Client: What is the target, and where does the antibody sit?

Consultant: It is an RpiB/LacA/LacB family sugar-phosphate isomerase from an unclassified Spiroplasma, possibly just one domain. The site spans two lysine-rich helices and the loop and strand between them. Every structure and outcome here is a model's prediction, plausible but untested.

Client: The target sequence is: MKIAIGALNVSKEYYEELVKFIEKELKLTVSSKFVDENIVKVNKKINSLLENKFVDLAVMIEPFGIASFMIGSKNKNVICAPACDELTAKMTKRHNNSNLLIIASAITGLEMAKQISKNFLTTPYDGGRHQVRVDMLKSLLEGE

The starting Fv, with heavy (HC) and light (LC) chains each numbered sequentially, is: VH: EVQLEQSGAELMKPGASVKISCKATGYSITDHYMEWIKQRPGHSLEWIGEISLRYEYQYYNEKVKGKVTFTADASSNTAYMQLSSLTSEDSAVYYCARGDKPFEYWGQGTTLTVSS VL: DIELTQSPATLSVTPGDSVSLSCRASQSIFDDLHWYQQKSHESPRLLIKYTSQLMSGIPSRFSGSGSGTDFTLSINSVETEDFGVYFCQQSLIKPYTFGGGTKLDIK

This is the structural model for those sequences.
């Protein structure tokens, strides 16, 4: 499994602690990591990596998460999840096949963010009947 | 001032193992990733992988998986790369570098020659 | 893996000439492209990070440009100390990869 993690500069310390948790405690490889001041640039990198299947999952860290959600929602190959708790992170992965987790660093405490990330990164997609709904959501972006 | 000092040249026979050291001065190796890079004569640079002591983390390029092992010793501020089951394909100069993207600080290189 | 293709393989010039070295990526790497110089029997030296950010202590005759898949290292008025091999490197995604190099030779 290949993972990307991006952040805004203002969230850099939070991002570093989360990368440490993912690598040390979860024993997962972060294949692509980057921090920038430009929220559009960071999200374009994340969306491109997901769209071209160079990574399977991505995490975006910014103070409030709203702009990243708006940007990701414009890409039909990105199923973004602005998760605020452990259960939402788990269920969005199981039922929606979400591939982009958005964490609001100014709102979500770091210890909660670790649990959110764990559930998102380690919970498998259930597939089956859920894929019908996912396909219908993607069709909305195609102008249908 | 940041410096990386590598162990000296090695002449080895096929099938042997070798351990190359990279001693850091001017910073603690626990604070940064250590990168390893291979350069065969007349070839480009090939990234082998990295180690972080702080994160208990290692990444190996798939091309070298099973051939290479990274270790490090915080007390001596030294990183190590061990190559096993040496072949002539392992003859190269090996560099360590500090990995704060991109690689600003490089060791002087260690020449490994594997001859039958 | 992201492949970086450098051209030309060798470039012969006279001191005082201006040159451009090309690096092309197999997919967009945005600005995550770095340039190194390697002189004979030496370790690589970082010249430029993130496409265009000149490293401290590197002469201003070096510059970098490009984005996405096409990148250029320019040397305005080559000096004798500039001869050597130049490598581009991407840091967008592991495994990190280098180009094949461009050798800058004296004519």
């Amino acid at each position: 499994m290949k993972i990307a993690i991006g952040a805004l500069n203002v969230s850099k310390e939070y991002y570093e602690e989360l990368v440490k948790f993912i690598e040390k405690e979860l024993k997962l490889t972060v294949s692509s990591k980057f921090v920038d001041e430009n929220i559009v640039k960071v999200n374009k990198k994340i969306n491109s990596l997901l769209e071209n299947k160079f990574v399977d999952l991505a995490v975006m860290i910014e103070p409030f998460g709203i702009a990243s959600f708006m940007i990701g929602s414009k890409n039909k190959n990105v199923i973004c999840a602005p998760a605020c708790d452990e259960l939402t992170a788990k269920m969005t992965k199981r039922h929606n096949n979400s591939n982009l987790l958005i964490i609001a660093s100014a709102i979500t405490g770091l210890e909660m963010a670790k649990q959110i990330s764990k559930n998102f990164l380690t919970t498998p997609y259930d597939g089956g009947r859920h894929q019908v709904r996912v396909d219908m959501l993607k069709s909305l972006l195609e102008g249908e | 001032e940041v410096q990386l000092e590598q162990s000296g040249a090695e002449l080895m026979k096929p099938g042997a193992s070798v351990k190359i050291s990279c001693k850091a001065t001017g910073y603690s190796i626990t604070d940064h990733y250590m990168e390893w890079i291979k350069q065969r004569p007349g070839h480009s640079l090939e990234w082998i992988g990295e180690i972080s002591l702080r994160y208990e983390y290692q990444y190996y390029n798939e091309k070298v998986k099973g051939k290479v092992t990274f270790t490090a010793d915080a007390s001596s501020n030294t990183a190590y790369m061990q190559l096993s089951s040496l072949t002539s394909e392992d003859s190269a100069v090996y560099y360590c570098a500090r990995g704060d993207k991109p690689f600003e600080y490089w060791g002087q290189g260690t020449t490994l020659t594997v001859s039958s | 893996d992201i492949e970086l293709t450098q051209s030309p393989a060798t470039l012969s010039v006279t001191p005082g000439d201006s040159v451009s070295l090309s690096c092309r990526a197999s997919q967009s790497i945005f600005d995550d492209l770095h340039w190194y110089q390697q002189k004979s029997h030496e370790s690589p030296r970082l010249l430029i990070k993130y496409t265009s950010q000149l490293m401290s202590g590197i002469p201003s005759r070096f510059s970098g440009s490009g984005s996405g898949t096409d990148f250029t290292l320019s040397i305005n008025s080559v000096e004798t100390e500039d001869f050597g091999v130049y490598f581009c490197q991407q840091s967008l995604i592991k495994p990190y990869t280098f180009g094949g190099g461009t050798k800058l030779d004296i004519k």

What does LC Ile93Trp do?

Consultant: Ile93, in CDR-L3, rests against the target's Ser31, Ser32, Leu49 and Phe54. The mutant ranks far lower, and the model cannot place it reliably. Tryptophan is probably too bulky for this niche.

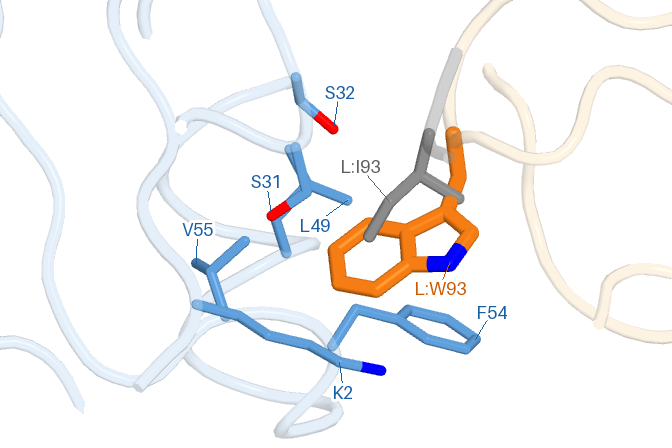
LC Ile93Trp near target Ser31, Ser32, Leu49 and Phe54, with the old side chain gray, the new orange and target residues blue. Throughout, dashed lines are the polar contacts of just the one model drawn; some don't hold up in repeat predictions, and the text doesn't count them.

Client: And LC Asp32Gln?

Consultant: Asp32, in CDR-L1, forms a salt bridge with the target's Lys45. The mutant is predicted to bind much worse, with no dependable binding mode. Losing that charge pair is the likely cause.

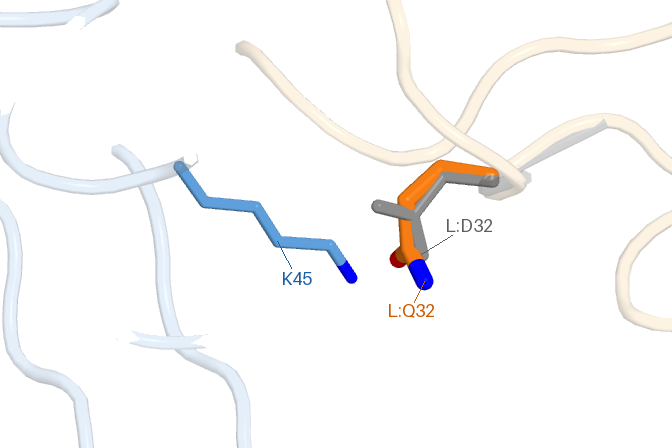
LC Asp32Gln overlaid on the earlier design's pose, beside target Lys45.

Client: What about LC Lys94Gln?

Consultant: Lys94 hydrogen-bonds to the target's Val30 backbone, pairs backbone to backbone with Ser31 and lies near the like-charged Lys33. The ranking hardly moves, so the starting design stays. Glutamine keeps the Ser31 contacts, and losing the Val30 bond may be offset by relieving repulsion.

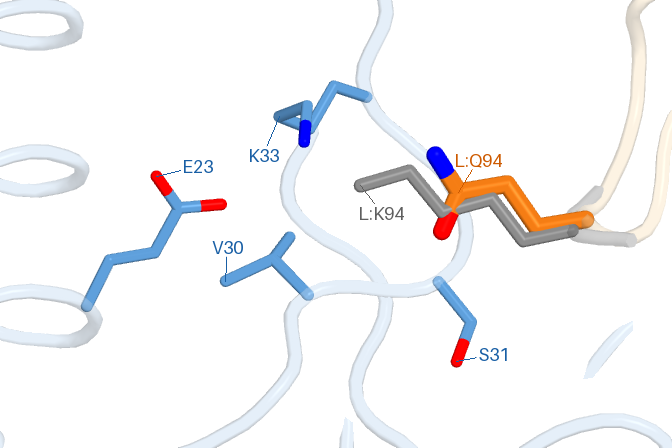
LC Lys94Gln with target Val30, Ser31 and Lys33.

Client: LC Phe30Gly?

Consultant: This CDR-L1 ring lies across the target's helix at Lys44, Lys45 and Ser48. The modelled interface deteriorates sharply, leaving the placement uncertain. Glycine offers nothing to cover the lysines' nonpolar stems and may also loosen the loop.

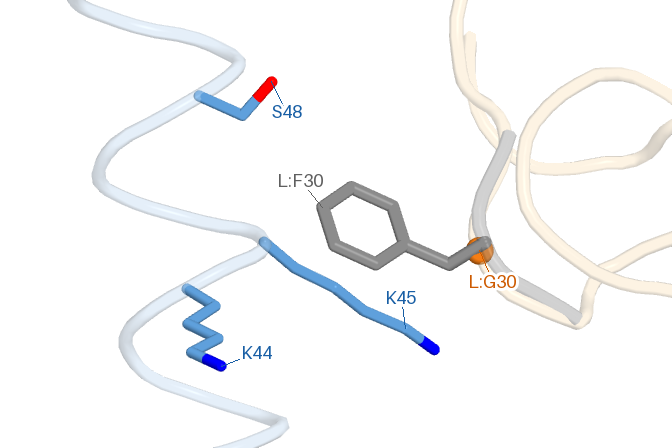
LC Phe30Gly overlaid on the earlier design's pose, with target Lys44, Lys45 and Ser48.

Client: How does LC Ile93Val fare?

Consultant: Again the isoleucine starts against the target's Ser31, Ser32, Leu49 and Phe54. This mutant is predicted to bind better and becomes the incumbent, the best design so far. Valine keeps those contacts, while neighboring LC Leu92 gains one with target Lys45. Given the tryptophan result, a compact side chain seems to seat the loop more comfortably.

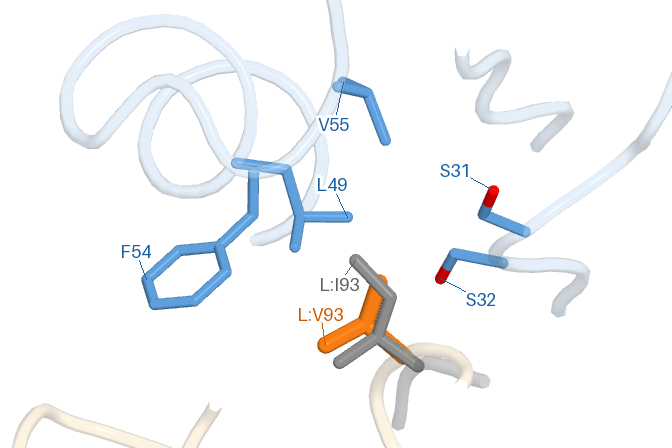
LC Ile93Val among target Ser31, Ser32, Leu49 and Phe54.

Client: What about HC Gln58Thr together with HC Asp100Glu?

Consultant: Neither Gln58 in CDR-H2 nor Asp100 in CDR-H3 touches the target consistently. The pair is computed to be favorable, and both edits carry forward. Thr58 still makes no lasting contact, but Glu100 forms a salt bridge with target Lys33. Glutamate's longer reach may explain the gain, though neither edit is assessed alone.

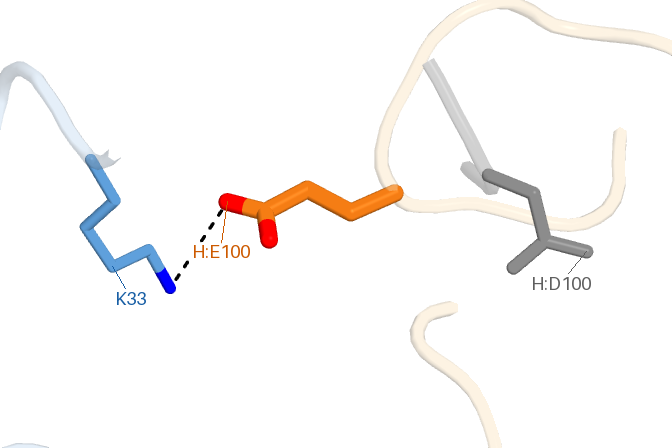
HC Asp100Glu beside target Lys33.

Client: And HC Glu56Lys?

Consultant: In the incumbent, this CDR-H2 glutamate has a salt bridge to the target's Lys24. The mutant ranks lower and is dropped. Lys56 only grazes Lys24, presumably because the positive charges repel.

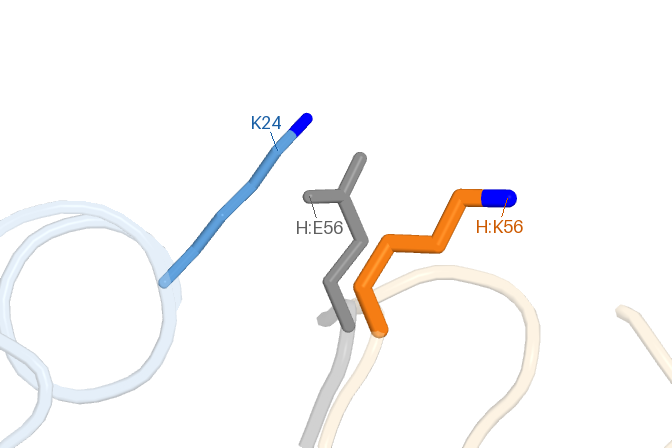
HC Glu56Lys beside target Lys24.

Client: What happens with LC Asp31Ser?

Consultant: Asp31, in CDR-L1, pairs with the target's Lys41 and Lys45. Predicted binding is about the same, so the incumbent stays. Serine makes no persistent contact, suggesting these bridges add little, perhaps because water competes for them.

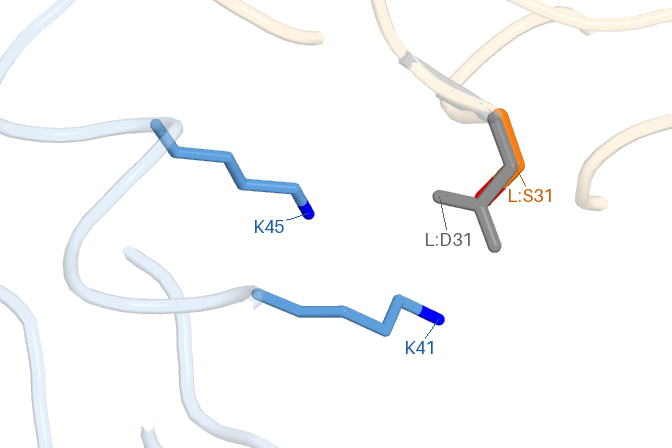
LC Asp31Ser with target Lys41 and Lys45.

Client: LC Leu92Ile?

Consultant: Leu92 touches the target's Lys45 and Leu49, and its backbone hydrogen-bonds to Ser32. The mutant ranks level with the incumbent, which remains. Isoleucine keeps the bond and Leu49 but exchanges Lys45 for Phe34, while LC Val93 loses Ser32 and Leu49. The packing seems rearranged without net benefit.

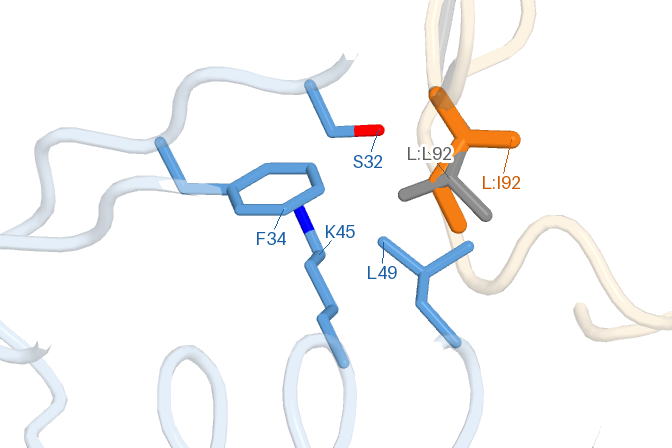
LC Leu92Ile with target Ser32, Phe34, Lys45 and Leu49.

Client: What does HC Tyr55Asn do?

Consultant: Tyr55, in CDR-H2, leans on the target's Lys20. The modelled interface improves, making this the incumbent. Asparagine retains Lys20 and adds a hydrogen bond to Glu23. HC Tyr33, Arg54 and Tyr57 gain packing with target Glu23, Lys20 and Thr29 respectively, although LC Leu92 and Val93 lose some. A small hydrogen-bond donor probably lets the heavy chain settle against this helix.

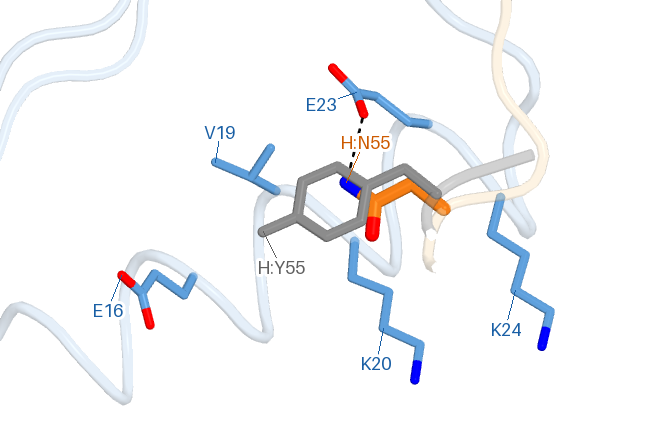
HC Tyr55Asn near target Lys20 and Glu23.

Client: And LC Lys94Asp?

Consultant: Lys94 still bonds to the target's Val30 and Ser31 backbone, near Lys33. The edit is computed to be strongly unfavorable. The antibody shifts, Asp94 pairs with target Lys2 instead, and the Val30 and Ser31 bonds disappear. The heavy chain finds new salt bridges but leaves Lys20. Since glutamine is tolerated, aspartate's negative charge or shortness probably disrupts the backbone pairing.

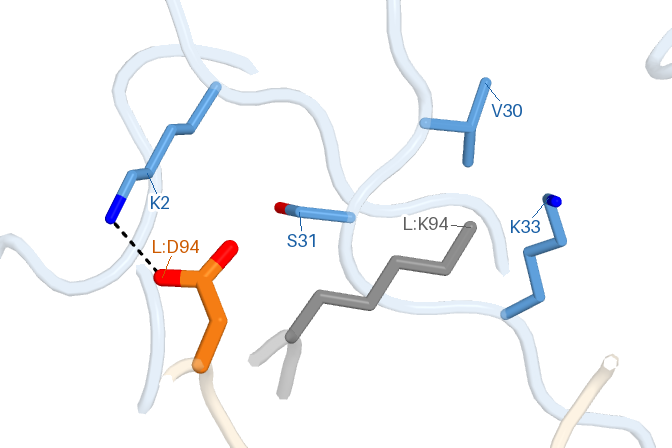
LC Lys94Asp with target Lys2, Val30, Ser31 and Lys33.

Client: How about HC Tyr33His?

Consultant: Tyr33, in CDR-H1, hydrogen-bonds to the target's Glu23 and Lys33. The ranking is essentially unchanged, and tyrosine stays. Histidine merely brushes Lys33, while LC Val93 regains target Leu49. Tyrosine's bonds appear dispensable.

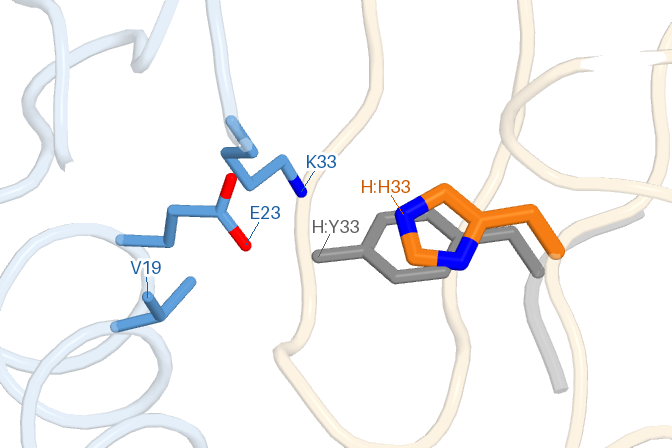
HC Tyr33His with target Glu23 and Lys33.

Client: HC Glu56Gln?

Consultant: Glu56 lies against the target's Lys24 and pairs with its charge. This mutant is predicted to bind about as well, without displacing the incumbent. Glutamine keeps the packing but not the bridge. Considering the lysine result, avoiding positive charge seems more important here than supplying negative charge.

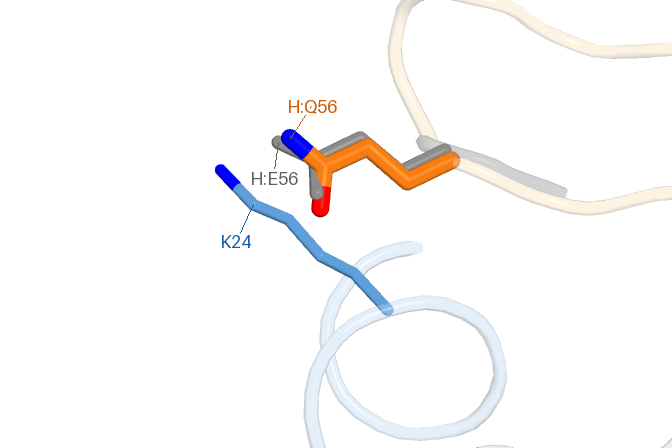
HC Glu56Gln beside target Lys24.

Client: What about HC Tyr33Gln with LC Asp32Met?

Consultant: Tyr33 bonds to the target's Glu23 and Lys33, and Asp32 pairs with Lys45. The mutant ranks lower and is set aside. Gln33 keeps only the Lys33 bond, and Met32 touches Lys45 without a charge pair. The bridges from HC Glu100 to target Lys33 and LC Asp31 to target Lys41 also vanish. Earlier mutants cast suspicion on losing Asp32, but these edits cannot be separated.

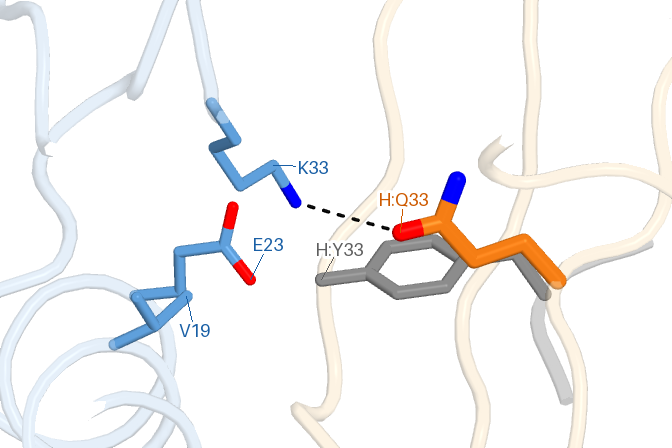
HC Tyr33Gln with target Glu23 and Lys33.

Client: And HC Tyr57Ser?

Consultant: This CDR-H2 ring contacts the target's Glu23 and Thr29. The edit is computed to be roughly neutral and is not kept. Serine loses Thr29 but hydrogen-bonds to Glu23, apparently an even trade.

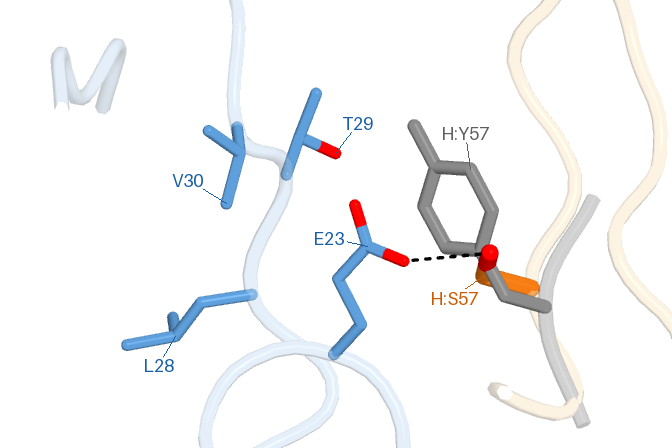
HC Tyr57Ser with target Glu23 and Thr29.

Client: Which design is best overall?

Consultant: The one carrying LC Ile93Val with HC Tyr55Asn, Gln58Thr and Asp100Glu. It ranks far higher than the start, with a confidently modelled interface. Its sequence is: VH: EVQLEQSGAELMKPGASVKISCKATGYSITDHYMEWIKQRPGHSLEWIGEISLRNEYTYYNEKVKGKVTFTADASSNTAYMQLSSLTSEDSAVYYCARGEKPFEYWGQGTTLTVSS VL: DIELTQSPATLSVTPGDSVSLSCRASQSIFDDLHWYQQKSHESPRLLIKYTSQLMSGIPSRFSGSGSGTDFTLSINSVETEDFGVYFCQQSLVKPYTFGGGTKLDIK

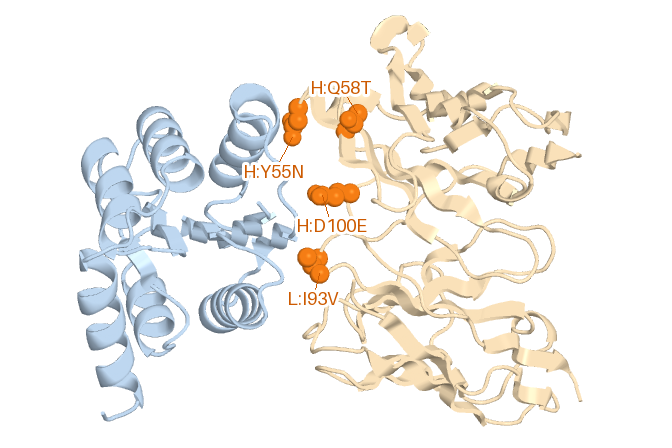
The final complex, target pale blue and binder pale orange, with side chains that differ from the start as orange spheres.

Client: So what does this target want from a binder?

Consultant: On the light chain, the predictions favor a ring at LC 30 over the target's Lys44 and Lys45, an acid at LC 32 facing Lys45, and compact valine at LC 93 beside Phe54. The backbones of LC 92 and 94 should keep their bonds to target Ser32 and Ser31.

On the heavy chain, they favor a small donor at HC 55 for target Glu23 and, less certainly, glutamate at HC 100 reaching Lys33. LC 31, HC 33 and HC 57 look more forgiving. The predictions argue against bulk at LC 93, glycine at LC 30, neutralizing LC 32, positive charge at HC 56 and aspartate at LC 94, even on a surface so rich in lysine.